Mutating a minibinder against lumazine synthase

The target is bacterial 6,7-dimethyl-8-ribityllumazine synthase.

Target sequence: MRLGIVASRFNEDIAAKLLERAKAEAAKLGALEVTVESVPGALEIPLALQWLAQSGRFDALVAIGAVIRGETLHFELVANESARGVMDVALDFGIPVANGILTTEDEKQALARLDKGAEAVRVAVEMARLKARLHENR

Starting binder sequence: RLSLTREEIDEVVRRLGMSPEAFYEFLEERGLLEAFLADFQEMVRAEGLDNIYEIQRAMIRLLGRYFGSANDFFREFNER

Here is the predicted structure of the unmutated complex.
């Protein structure tokens, strides 16, 4: 199974830890060929996912990133529009895309939820297997 | 507007990361080109699409109809 991961760099310490959890889970699951691409922030994730989907080289995709609440509208904009973009790529291309973008109120909450990275990989693999079963004999 | 020009379709194809010549050849070799272009023009007309983003997404959807999913199309196209 060929897995593509797009990881944003914003909140780099947390984002790197999420990515390491995702890569560790992929290694643990076995039989995964993993490609990782890096982008500046969560708003750049959907376009990179689209480019990976357009390459035809992947069976599932994963978004990895951290968006931590500030007191501005920009947090909600970034969180909502990145999630919408991730969904759009999945539906437009008919490829599983797991959303591993953490959205939390602060850094402590993000550090407590780093397993989201590994969970996203598990979701991507499960959805790719579901797609294969549903398209069997088509 | 009644239909897209060939240049406008070429631009959509380029936005999807393909050479228009390669894309048309790929479809023609499979006997699909005329049907695909006719369906694409009808989709754009029937849905009233008038901006490049909507038109691009319409092509992605139509490729999905022809090939099972757009991802499957790109896999096959890029393996040629």
């Amino acid at each position: 199974m060929r897995l593509g991961i797009v990881a944003s760099r914003f909140n780099e310490d947390i984002a790197a830890k999420l990515l390491e959890r995702a890569k560790a889970e992929a290694a643990k699951l076995g039989a995964l060929e993993v490609t990782v691409e890096s982008v500046p922030g969560a708003l750049e994730i959907p376009l990179a996912l689209q480019w990976l989907a357009q390459s035809g080289r992947f069976d599932a995709l994963v978004a990895i990133g951290a968006v931590i609440r500030g007191e501005t509208l920009h947090f909600e904009l970034v969180a909502n529009e990145s999630a919408r973009g991730v969904m759009d790529v999945a539906l437009d291309f008919g490829i599983p895309v797991a959303n591993g973008i953490l959205t939390t109120e602060d850094e402590k909450q993000a550090l407590a939820r780093l397993d989201k990275g590994a969970e996203a990989v598990r979701v991507a693999v499960e959805m790719a297997r579901l797609k294969a079963r549903l398209h069997e004999n088509r | 507007r009644l239909s897209l020009t060939r240049e406008e379709i070429d631009e959509v194809v380029r936005r999807l990361g393909m050479s228009p010549e390669a894309f048309y050849e790929f479809l023609e070799e499979r006997g699909l080109l005329e049907a695909f272009l006719a369906d694409f023009q009808e989709m754009v007309r029937a849905e009233g699409l008038d901006n490049i983003y909507e038109i691009q997404r319409a092509m992605i959807r139509l490729l999905g109809r022809y090939f099972g999913s757009a991802n499957d199309f790109f896999r096959e196209f890029n393996e040629r």

All structures here are computed, and each change in binding reflects a model's assessment of the interface rather than a measurement.

Is the binder double mutation A70→Y/D72→W likely to hurt the interaction with the target?

Prediction: Yes, severely. In the starting design, binder A70 rests against target F93, and binder D72 grazes target K131. With both helix 5 residues enlarged, the binder cannot be placed reliably. Crowding is a plausible cause, though neither mutation can be singled out. The starting design remains the reference, the best design so far, on which each new variant is built.

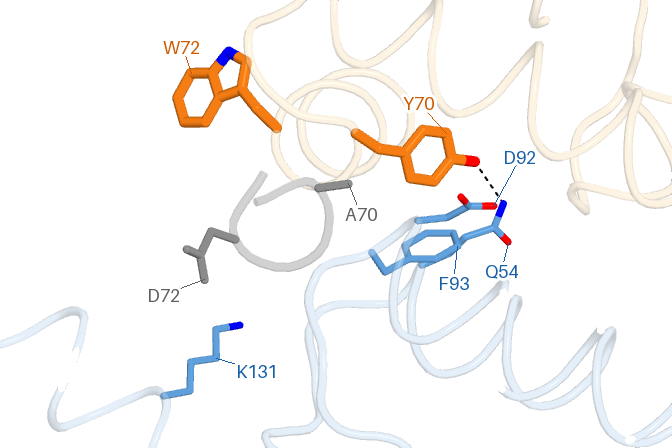
A70→Y/D72→W is shown near target Q54, D92, F93 and K131, with old side chains gray, new ones orange and target residues blue. Throughout, dashed lines are the polar contacts of just the one model drawn; only those that persist from model to model count as bonds in the text.

Does N78→R undermine what the reference already does well?

Prediction: No, it builds on it. Binder N78, on helix 5, hydrogen-bonds to the backbone of target Q54 and S55. Arginine instead lies against the target loop at G56 and R57, and binder L16 gains a backbone hydrogen bond to target Q54. These gains seem to outweigh placing a positive charge near target R2. The variant becomes the reference.

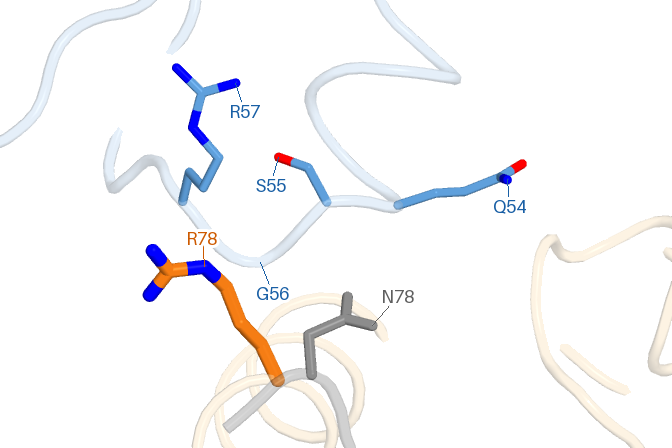
N78→R is shown with target Q54, S55, G56 and R57.

Is S19→D likely to strengthen binding?

Prediction: No, it is probably neutral. Neither residue keeps in contact with the target from this binder loop, so the added charge has no evident partner. S19 stays.

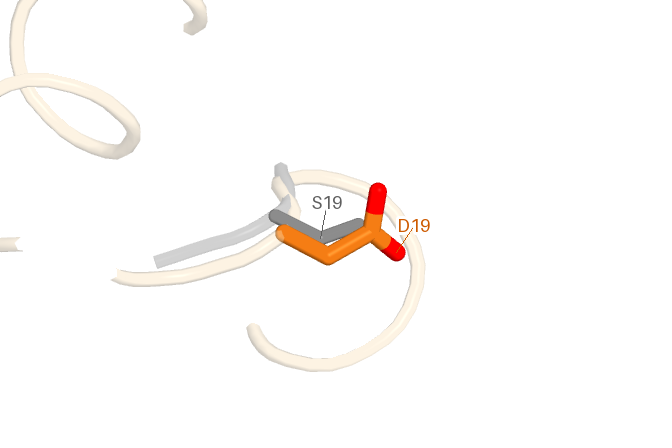
S19→D is shown with no target residue nearby.

Should we expect the I60→V/R75→Q variant to keep, gain or lose binding?

Prediction: It is likely to gain. On binder helix 4, valine touches target D92 and F93, as isoleucine does. On helix 5, binder R75 sits near the like charge of target R2, whereas neutral glutamine hydrogen-bonds to target R2, D59 and the F58 backbone and touches G56. Binder S69 also settles against target G94. An amide both donates and accepts hydrogen bonds, which may suit this patch of mixed charge, but the credit belongs to the pair. Both mutations carry forward.

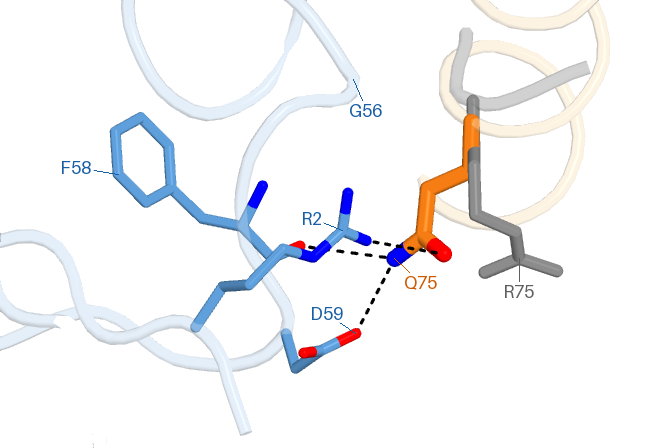
R75→Q is shown with target R2, G56, F58 and D59.

Would F74→Y hurt the interaction?

Prediction: Yes, badly. On binder helix 5, either ring lies against target Q54 and F93, although with tyrosine binder S69 loses contact with target G94. That hardly explains so large a drop; perhaps the added hydroxyl is poorly accommodated. F74 stays.

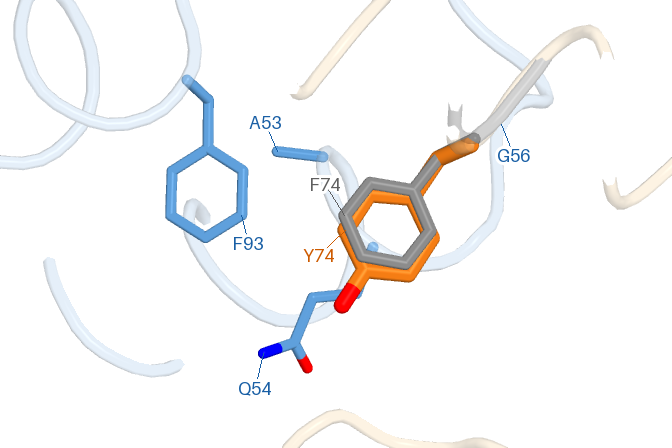
F74→Y is shown with target A53, Q54, G56 and F93.

Does the reversion R78→N undermine the reference?

Prediction: Yes, it does. Binder R78 lies along target G56 and R57, while the shorter asparagine only brushes those residues and S55. This supports the inference that reach toward the target loop matters. R78 stays.

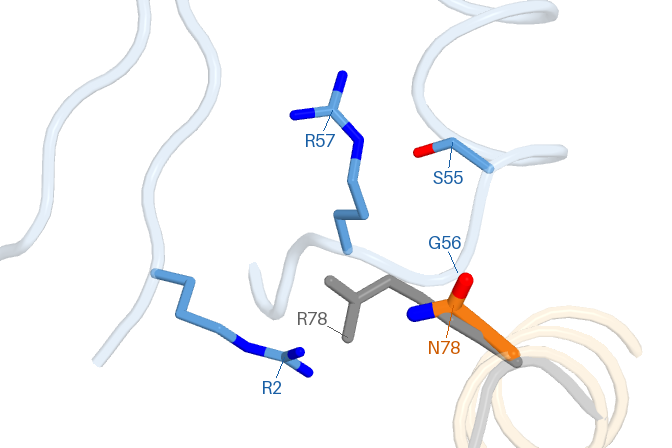
R78→N is shown with target R2, S55, G56 and R57.

Is F74→T likely to strengthen binding?

Prediction: No, it probably weakens it greatly. Threonine still touches target Q54 and adds a hydrogen bond to the target A53 backbone, but it gives up target F93, and binder S69 leaves target G94. A polar bond appears to be poor compensation for aromatic packing. The reference stands.

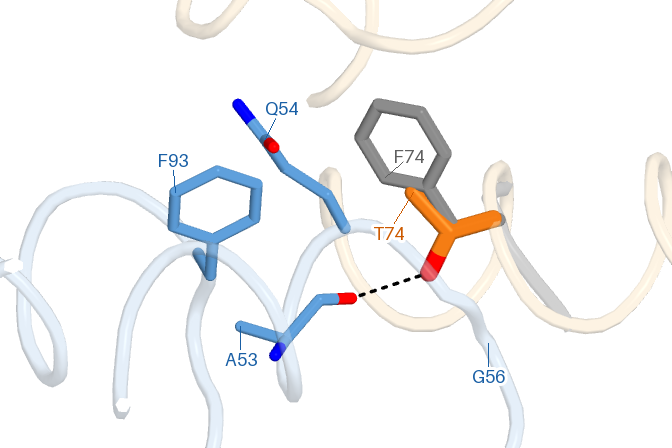
F74→T is shown with target A53, Q54, G56 and F93.

Is A46→R/S69→T expected to keep, gain or lose binding?

Prediction: It should gain. Binder position 46, on helix 3, has no lasting target contact before or after. In the loop preceding helix 5, threonine preserves serine's contact with target G94 and hydrogen bond to target K131, and now also packs against that lysine. Binder R57 gains a salt bridge to target D88. The extra methyl group may improve the fit, though neither mutation is tested alone. Both join the reference.

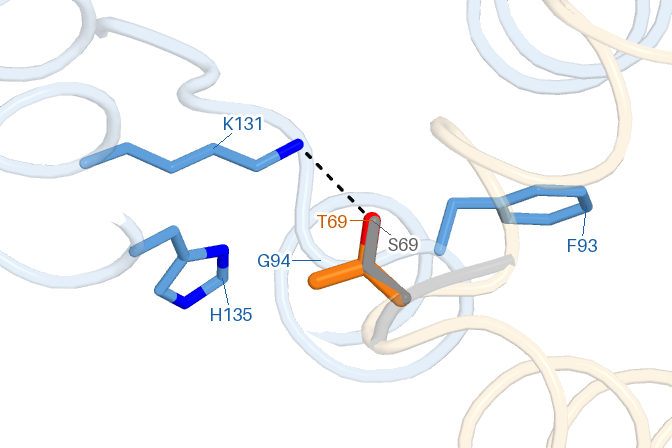
S69→T is shown with target F93, G94, K131 and H135.

Is T69→K likely to hurt the interaction?

Prediction: Yes, greatly. Binder T69 fits against target G94 and K131, while the lysine variant yields no dependable bound arrangement. A long, positive side chain could both crowd this spot and repel target K131. T69 stays.

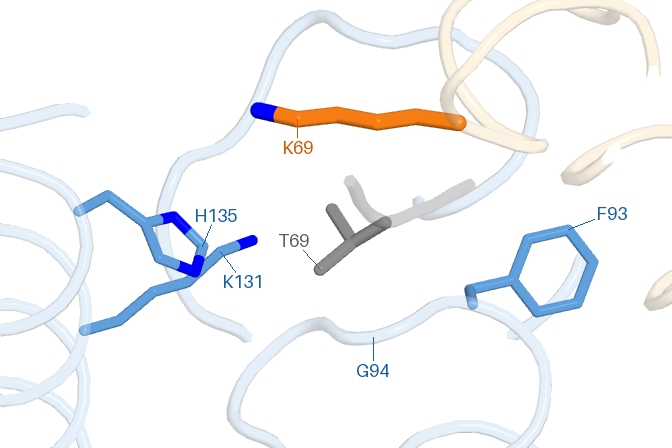
T69→K is shown with target F93, G94, K131 and H135.

Does A70→V undermine what the reference does well?

Prediction: Yes, severely. Binder A70 nestles against target F93, close enough for their backbones to hydrogen-bond. With valine, the binder's placement becomes uncertain, suggesting that even a small branched side chain is too much here. A70 stays.

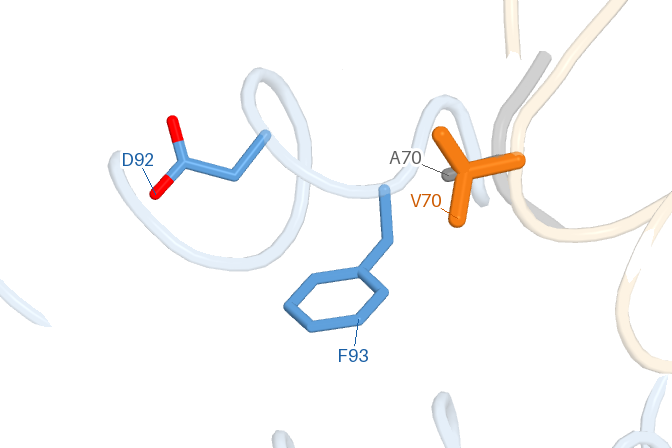
A70→V is shown with target D92 and F93.

Is T69→N/N71→Y likely to strengthen binding?

Prediction: No, it probably weakens it sharply. Binder N71, on helix 5, hydrogen-bonds to target K131 and the backbones of target F58 and F93, and touches I95. Binder T69 also holds target K131. The variant gives no trustworthy complex, perhaps because this network is disrupted, but either mutation could be responsible. Neither is kept.

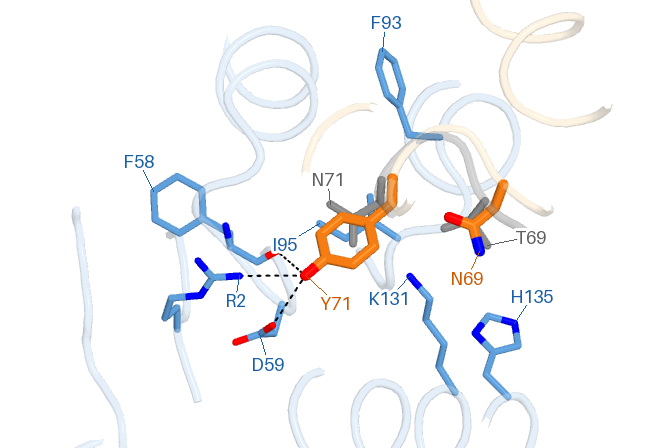
T69→N/N71→Y is shown with target R2, F58, D59, F93, I95, K131 and H135.

Should R15→S/F74→Q keep, gain or lose binding?

Prediction: It is likely to lose a great deal. Binder R15, on helix 1, only skims target Q54, whereas binder F74 sits against target Q54 and F93. The variant cannot be positioned with confidence. Losing the ring is the likelier cause, given the other results at 74, although R15→S may contribute. Both are dropped.

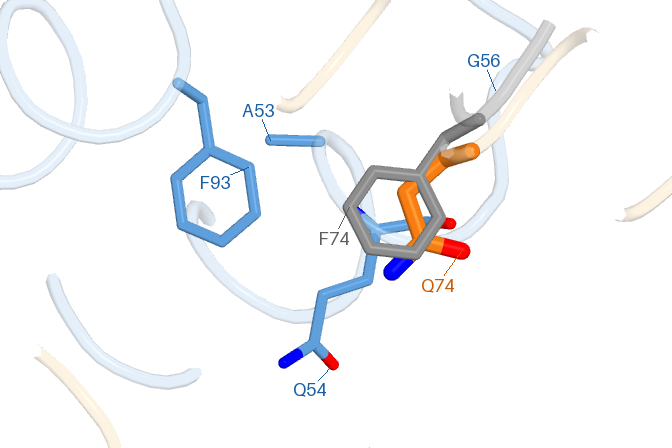
F74→Q is shown with target A53, Q54, G56 and F93.

Would D72→E hurt the interaction?

Prediction: Yes, badly. In the current reference, binder D72 forms a salt bridge with target K131. Glutamate loses it and merely grazes target H135. Binder T69 also lets go of target K131, and binder A70 loses its backbone hydrogen bond to target F93. The charge is unchanged, so the extra length seems to be what unsettles the region. D72 stays.

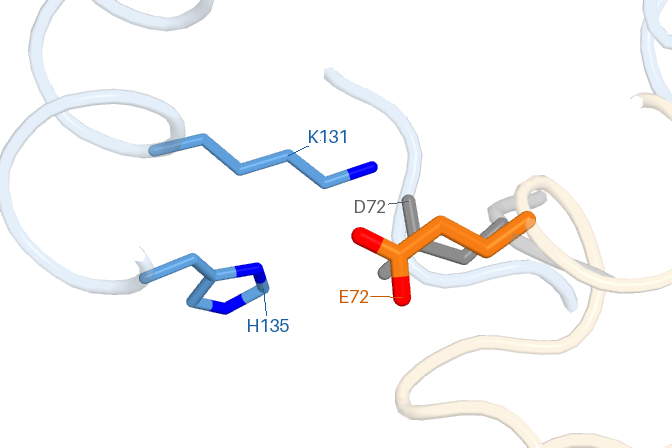
D72→E is shown with target K131 and H135.

Does V60→R/Q75→R undermine the reference?

Prediction: Yes, by a wide margin. Binder R60 forms a salt bridge with target D92 and still touches F93, but binder R75 trades glutamine's hydrogen bonds for a like charge near target R2. Binder A70 and N71 lose hydrogen bonds to the target F93 and F58 backbones respectively, although N71 gains packing against F93. Binder R57 parts from target D88, and binder R78 faces the positive charge of target R57. Repulsion and lost bonds plausibly outweigh the gains, though the blame cannot be divided. Neither mutation is kept.

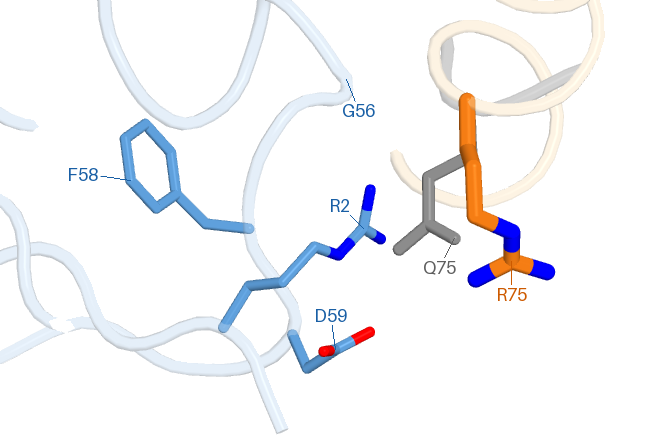
Q75→R is shown with target R2, G56, F58 and D59.

Is N51→A likely to strengthen binding?

Prediction: Yes, likely. Neither residue in this binder loop holds a contact with the target, and the salt bridge from binder R57 to target D88 disappears. The contacts do not explain the gain. This variant becomes the reference.

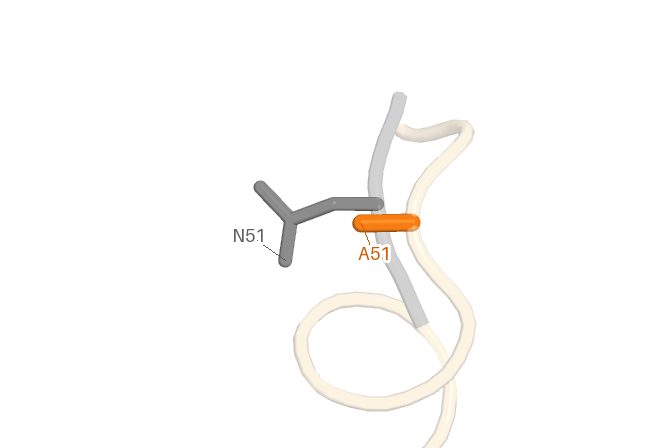
N51→A is shown with no target residue nearby.

Is L2→P expected to keep, gain or lose binding?

Prediction: It should keep it. Neither leucine nor proline engages the target from the binder's N-terminal loop, where a stiffer backbone presumably matters little. L2 stays.

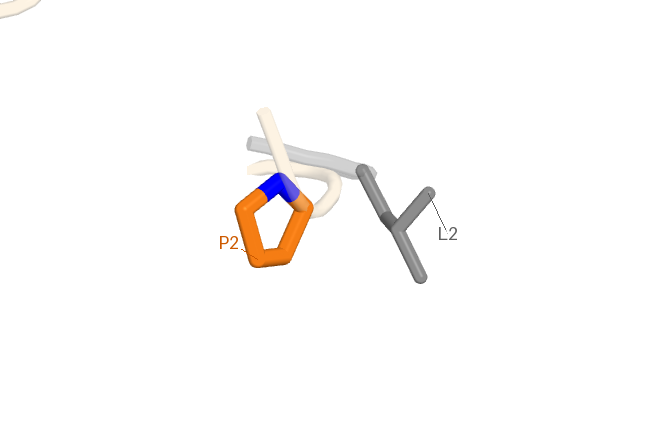
L2→P is shown with no target residue close enough to draw.

Is S19→D likely to hurt the interaction when made in the current reference?

Prediction: No, it probably stays about the same. As before, this binder loop position has no steady partner on the target with either side chain. The mutation is not adopted.

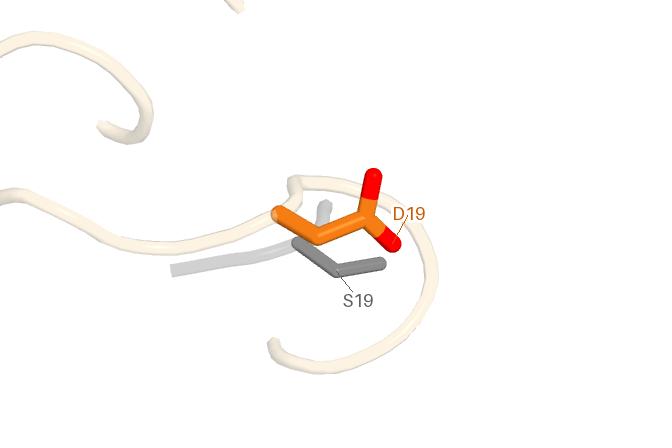
S19→D is shown with no target residue in view.

Does F74→N undermine what the reference does well?

Prediction: Yes, severely. Like threonine, asparagine touches target Q54 and hydrogen-bonds to the target A53 backbone but abandons target F93. Binder V60 also loses contact with target D92. Again, a small polar group seems unable to replace the ring. F74 stays.

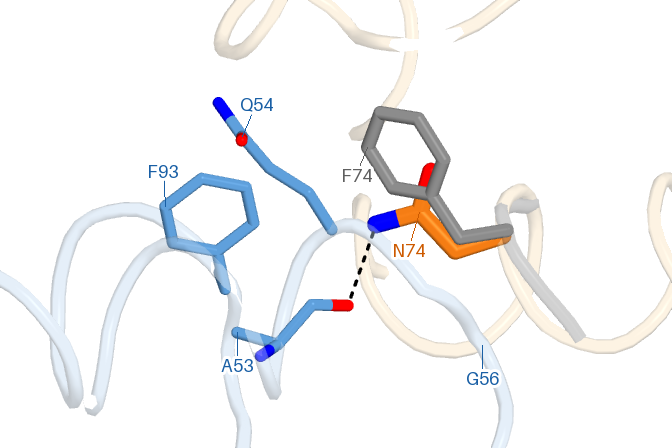
F74→N is shown with target A53, Q54, G56 and F93.

The best design overall carries A46→R/N51→A/I60→V/S69→T/R75→Q/N78→R. It is predicted to bind far better than the start, and its interface is modelled with confidence.

Final binder sequence: RLSLTREEIDEVVRRLGMSPEAFYEFLEERGLLEAFLADFQEMVRREGLDAIYEIQRAMVRLLGRYFGTANDFFQEFRER

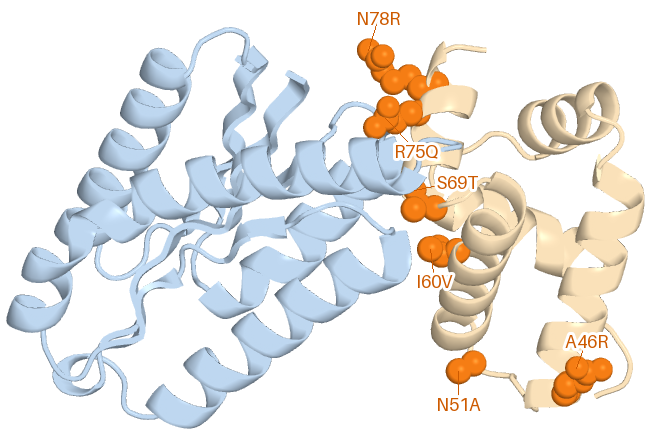
The final complex is shown with the target pale blue, the binder pale orange and side chains that differ from the start as orange spheres.

What, then, does this target want from a binder? The predictions favor an interface carried by helix 5 and the loop before it. Around target F93, they favor a tiny alanine at binder position 70 and phenylalanine at 74, supported from helix 4 by V60 and by a salt bridge from binder R57 to target D92. Around target K131, they favor short polar binder residues: T69, N71 and the acidic D72. Along the target loop from G56 to D59, they favor a neutral hydrogen-bonding glutamine at binder position 75 and a long arginine at 78. The gains with V60, Q75, T69 and R46 come only from paired mutations, and the benefit of A51 is unexplained.

The predictions argue against added bulk at binder position 70, lysine at 69, a longer acid at 72, and tyrosine or small polar residues at 74. Less directly, they disfavor tyrosine at 71 and arginine at 75. At this closely fitted site, even a conservative substitution can carry a large predicted cost.